# Fitting a minibinder to the acetyltransferase YjaB

How do you grip a surface that is both oily and acidic? This site on YjaB, a peptidyl-lysine N-acetyltransferase from Escherichia coli, mixes aromatic and aliphatic side chains with aspartates and glutamates. A binder has to cover the greasy parts without stranding charged groups away from water.

The target sequence: MVISIRRSRHEEGEELVAIWCRSVDATHDFLSAEYRTELEDLVRSFLPEAPLWVAVNERDQPVGFMLLSGQHMDALFIDPDVRGCGVGRVLVEHALSMAPELTTNVNEQNEQAVGFYKKVGFKVTGRSEVDDLGKPYPLLNLAYVGA

The starting binder, 94 residues long: PEELIRRIERKLDALGITDPTDRAVVIGAVRLAAKEGASEEIIEAAIDDKLEPLFQLGMPLPRHLYSFGFGKHLARYYVIMRAVREYMREAERQ

All structures and binding effects here are computed estimates that no experiment has tested. Each trial mutates the parent sequence, meaning the best design so far.

## The central helix and its neighbors

Trial 1 puts tyrosine in place of the binder's Leu61 and aspartate in place of Gly71. The old residues make backbone hydrogen bonds to the target's Asp132 and Asp74, respectively. Would this be a gain or a loss for binding?

Result: A predicted loss. The variant cannot be placed reliably on YjaB, so its contacts are unknown. Repulsion between the new aspartate and Asp74 is one possibility.

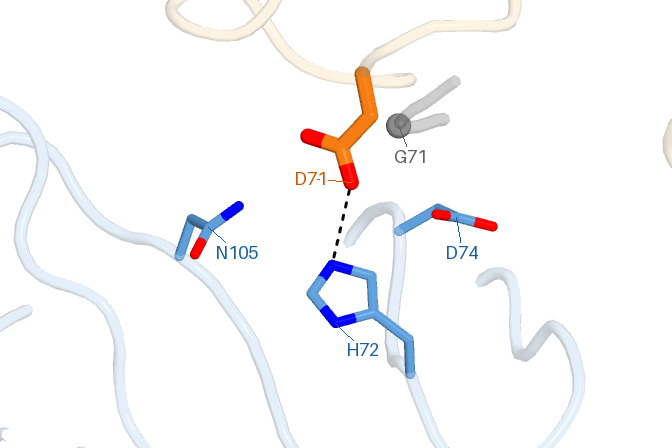
Aspartate in place of Gly71, with the old residue gray, the new one orange, and target residues His72, Asp74 and Asn105 blue. Here and below, any dashes link polar atoms that lie close in one sampled model; only those that persist from model to model count as bonds in the text.

Trial 2 tries asparagine in place of Leu61, the partner of target Asp132, and tryptophan in place of Pro62, which rests against target Leu133. What is the verdict: tighter, looser or the same?

Result: Looser, by prediction. No dependable binding geometry emerges to explain why, though losing a rigid proline could reshape this loop.

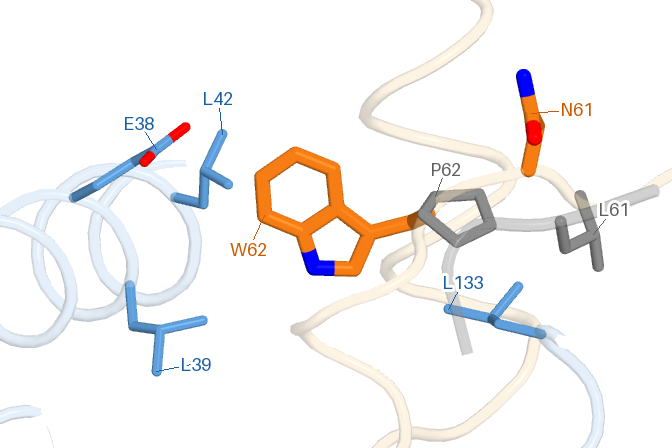
Tryptophan in place of Pro62 and asparagine in place of Leu61, with the old binder overlaid on the new pose and target Glu38, Leu39, Leu42 and Leu133 shown.

Trial 3 has lysine in place of Arg63, which only grazes YjaB, and isoleucine in place of His64, which hydrogen-bonds to target Tyr35 and Asp131. Does the binder attach better than before?

Result: No, it is expected to attach about as before. Lys63 forms a salt bridge with target Asp132, while Ile64 lies against target Phe30 and Tyr137. These contacts may offset the histidine's lost bonds.

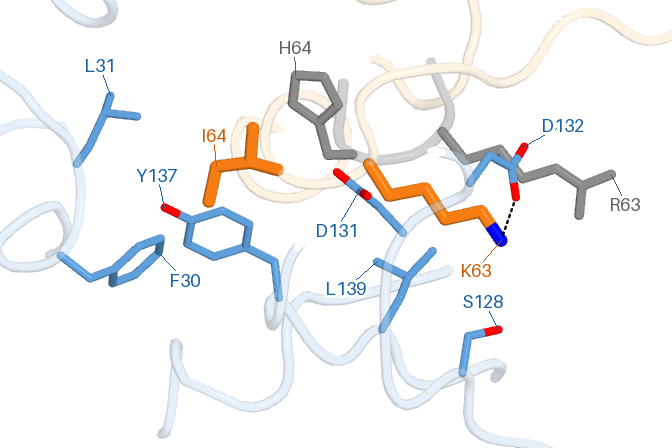
Isoleucine in place of His64 and lysine in place of Arg63, with target Phe30, Asp131, Asp132 and Tyr137.

Trial 4 puts alanine in place of both Gly28, which skims target Glu49, and Ser67, which hydrogen-bonds to target Asn107. Is that a gain or a loss?

Result: A computed gain, and both mutations enter the parent sequence. Ala28 leans on Glu49, while Ala67 gives up the hydrogen bond. Alanine favors helices, so either mutation might steady the helix it sits in.

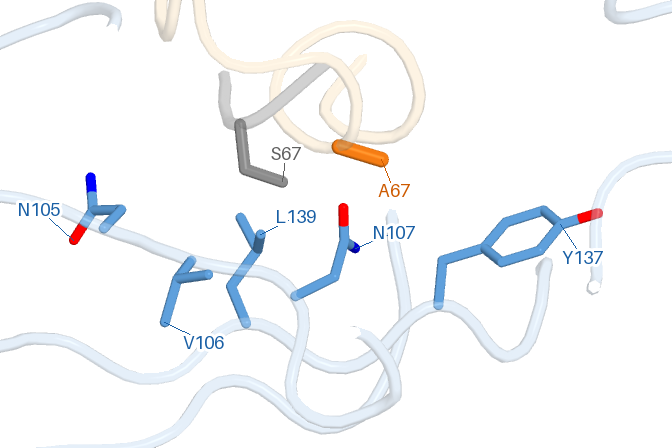
Alanine in place of Ser67, with target Asn107, Tyr137 and Leu139.

Trial 5 brings aspartate in place of Ala24 and phenylalanine in place of Gly69. The helical alanine brushes target Glu49 and Pro51, and the loop glycine brushes target Asp74 and Phe77. Is binding tighter, looser or the same?

Result: About the same in the model. Asp24 meets Pro51, and Phe69 reaches the target's hydrophobic Trp20, Val24 and Leu39. However, the binder shifts and its Phe70 loses a backbone hydrogen bond to Asp74, perhaps cancelling the benefit.

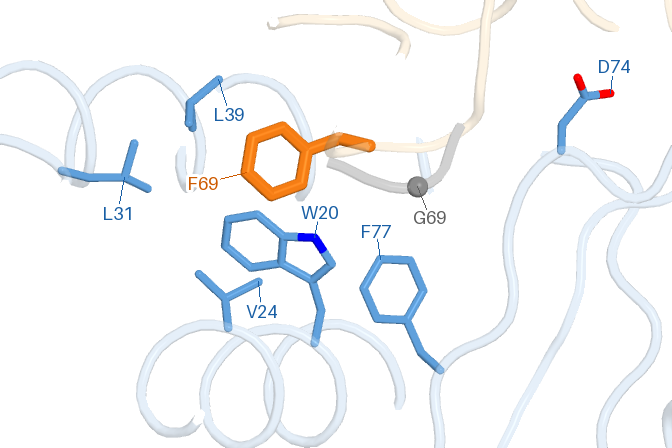
Phenylalanine in place of Gly69, with target Trp20, Val24, Leu39 and Asp74.

Trial 6 makes one mutation, tryptophan in place of His64, which hydrogen-bonds to target Tyr35 and touches target Leu133. Does the binder attach better?

Result: Yes, it is predicted to attach better, and Trp64 is carried forward. It sits against Tyr35 without the hydrogen bond. Its broader ring may cover the tyrosine more effectively, though it finds no new partner.

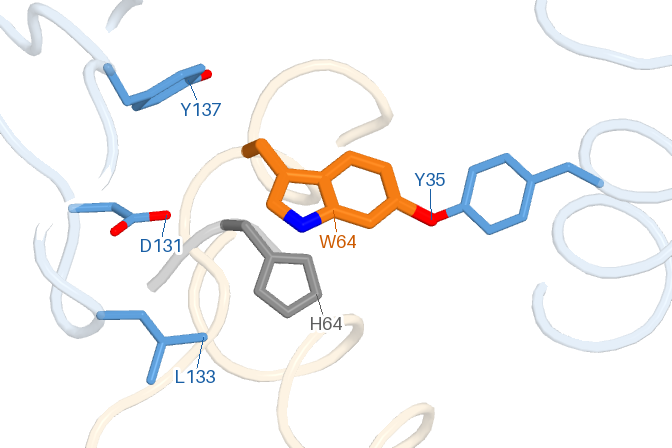
Tryptophan in place of His64, with target Tyr35, Asp131, Leu133 and Tyr137.

## The helices around the target's Phe46

Trial 7 places arginine at the binder's Ala24, which rests on target Glu49. Would arginine in place of alanine be a gain or a loss?

Result: Probably a loss, as modelled. Arg24 touches target Pro51 and hydrogen-bonds to the backbone of Glu49, but forms no salt bridge. The binder also loses contacts with target Phe46, Leu67 and Phe77, suggesting that the long side chain disturbs the fit.

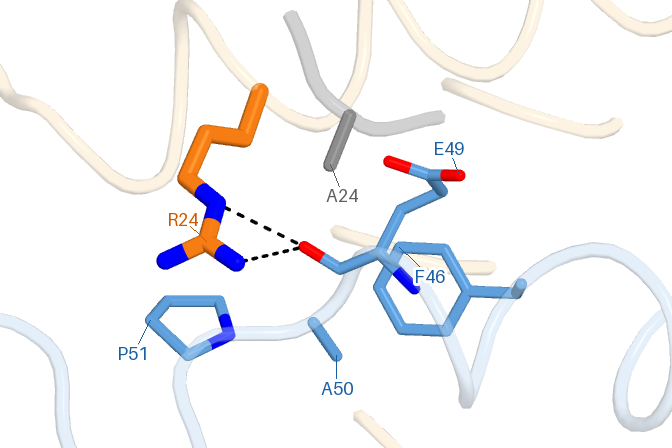
Arginine in place of Ala24, with target Phe46, Glu49, Ala50 and Pro51.

Trial 8 combines phenylalanine in place of Val25, which contacts target Phe46, with histidine in place of Leu61, now only skimming the target's Asp132 loop. Tighter, looser or the same?

Result: Looser, the prediction says. Phe25 reaches both Phe46 and target Leu67, but binder Arg31 loses its salt bridge to target Glu49. The larger ring may nudge the helix aside, although His61, which makes little contact, could also be responsible.

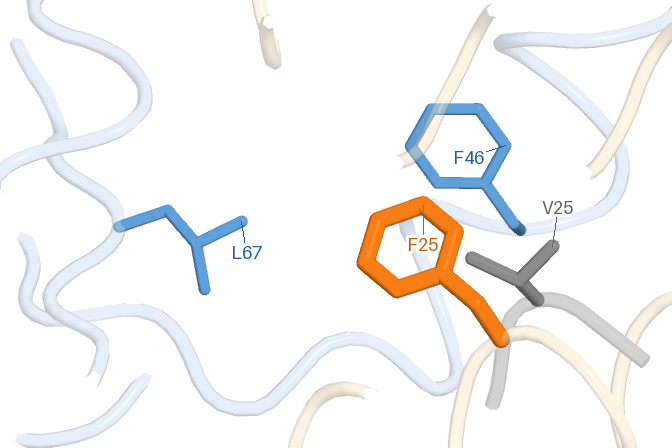
Phenylalanine in place of Val25, with target Phe46 and Leu67.

Trial 9 uses proline in place of Lys72, which has no lasting target contact, and leucine in place of Tyr77, which touches target Leu42 and hydrogen-bonds to target Ser45. Does the binder attach better than before?

Result: Yes, far better by prediction, and both mutations join the parent sequence. Leu77 keeps the Leu42 contact, while Pro72 has no steady partner. On another helix, binder Thr21, Ile27 and Ala28 gain contacts with target Phe46, Glu49 and Ser45, respectively. The smaller leucine may let that helix settle closer, and proline may stiffen the start of its own helix. Their contributions cannot be separated.

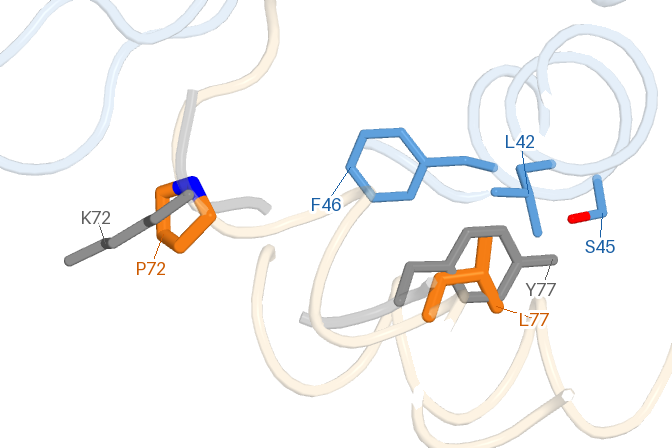
Leucine in place of Tyr77 and proline in place of Lys72, with target Leu42, Ser45 and Phe46.

## The hydrophobic pocket and its surroundings

Trial 10 puts glutamine in place of Leu32, which lies against target Ser45, and arginine in place of Trp64, which lies against target Tyr35 and Asp132. A gain or a loss?

Result: Neither one is predicted. Gln32 hydrogen-bonds to Ser45, and Arg64 both rests on Tyr35 and hydrogen-bonds to it. The new bonds may merely repay the cost of taking polar groups out of water.

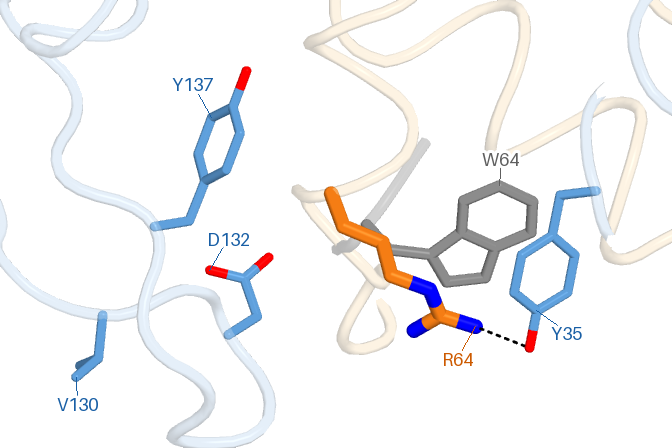
Arginine in place of Trp64, with target Tyr35, Val130, Asp132 and Tyr137.

Trial 11 has tyrosine in place of Phe70 and isoleucine in place of Tyr78. Phe70 projects from a loop into a target pocket lined by Trp20, Val43, Phe46, Leu47, Phe65, Ala75 and Phe77. Tyr78 touches target Glu38 and Leu42. Is the verdict tighter, looser or the same?

Result: Looser in the model. Tyr70 hydrogen-bonds to Trp20 but loses Phe65, and Ile78 keeps only Leu42. Burying a hydroxyl in this oily pocket may be costly, as may shrinking residue 78.

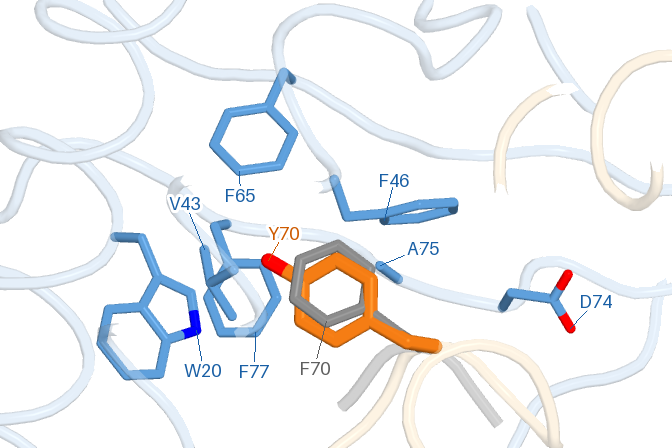
Tyrosine in place of Phe70, with target Trp20, Phe46, Phe65 and Phe77.

Trial 12 tries serine in place of Arg63, which leans on target Val130, and glutamine in place of Arg82, a helical residue with no regular target partner. Does the binder attach better?

Result: No, computed binding is about as before. Ser63 retains Val130 and hydrogen-bonds to target Asp132, while Gln82 stays uninvolved. Competition from water may leave those new bonds worth little.

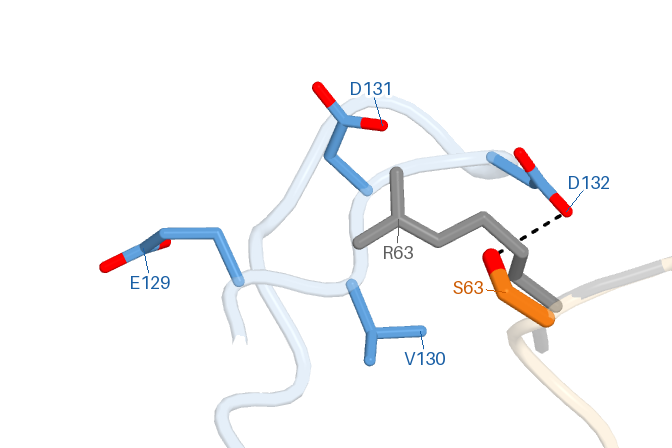
Serine in place of Arg63, with target Glu129, Val130, Asp131 and Asp132.

Trial 13 pairs tyrosine in place of Ala67, now touching target Tyr137, with tryptophan in place of Phe70 in the pocket. Would these be a gain or a loss?

Result: Neither one, by prediction. Trp70 keeps the same pocket contacts, and Tyr67 adds hydrogen bonds to target Asp29 and Gln109. Both sites appear to have room for more bulk, without a net reward for this pair.

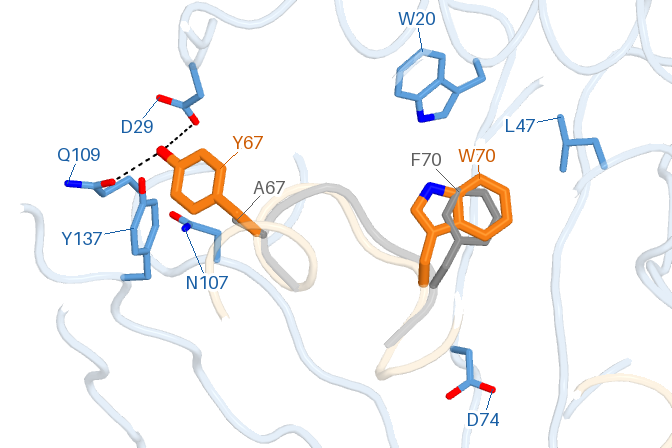
Tryptophan in place of Phe70 and tyrosine in place of Ala67, with target Trp20, Asp29, Gln109 and Tyr137.

Trial 14 puts valine in place of Phe68, which nestles against target His28, Phe30 and Leu39, and arginine in place of Gly71, which lightly touches target Asp74. Tighter, looser or the same?

Result: Looser binding is expected. Val68 picks up target Trp20 and Val24 but loses Phe30, and Arg71 hydrogen-bonds to target Asn105. The cost may come from removing the aromatic ring or from denying the loop glycine's flexibility.

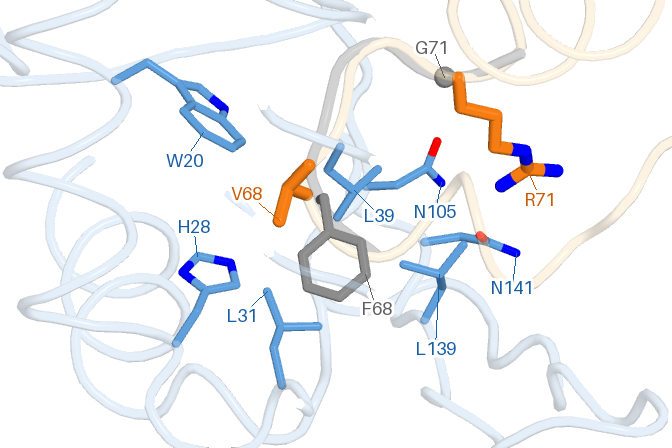
Valine in place of Phe68 and arginine in place of Gly71, with target Trp20, His28, Leu39 and Asn105.

## The whole interface

The best design comes from trial 9. It carries Ala28, Trp64, Ala67, Pro72 and Leu77, and is predicted to bind far better than the starting binder.

Its sequence: PEELIRRIERKLDALGITDPTDRAVVIAAVRLAAKEGASEEIIEAAIDDKLEPLFQLGMPLPRWLYAFGFGPHLARLYVIMRAVREYMREAERQ

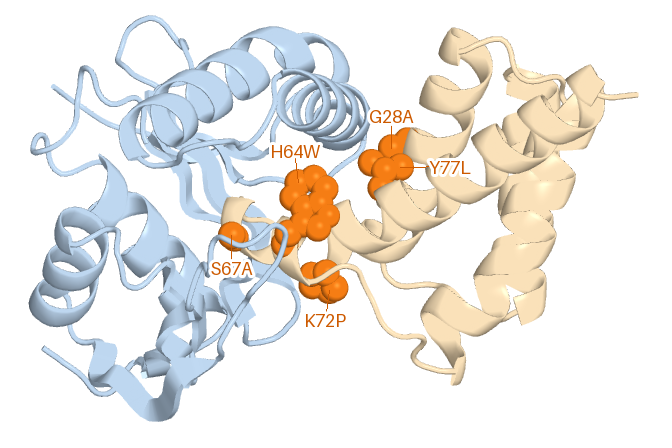
The final complex, with the target pale blue, the binder pale orange and side chains that differ from the start as orange spheres.

What does YjaB want from a binder? The predictions favor an aromatic anchor at binder position 70, phenylalanine or possibly tryptophan, with its backbone hydrogen-bonded to target Asp74. Around it, binder Phe68, Leu74, Leu77 and Tyr78 supply hydrophobic cover for the target's helix from Glu38 to Phe46. Position 64 suits a large side chain against target Tyr35: tryptophan improves on histidine, and arginine appears tolerated. Small residues at binder positions 24, 25 and 28 fit beside target Phe46 and Glu49, while binder Arg31 and Arg85 pair with target Glu49 and Glu38.

The predictions lean against arginine at binder position 24. They also suggest caution with phenylalanine at 25, valine at 68, tyrosine at 70, isoleucine at 78, and replacements for Leu61 or Gly71, although these appear only in paired mutations. Overall, they favor snug nonpolar packing over extra hydrogen bonds.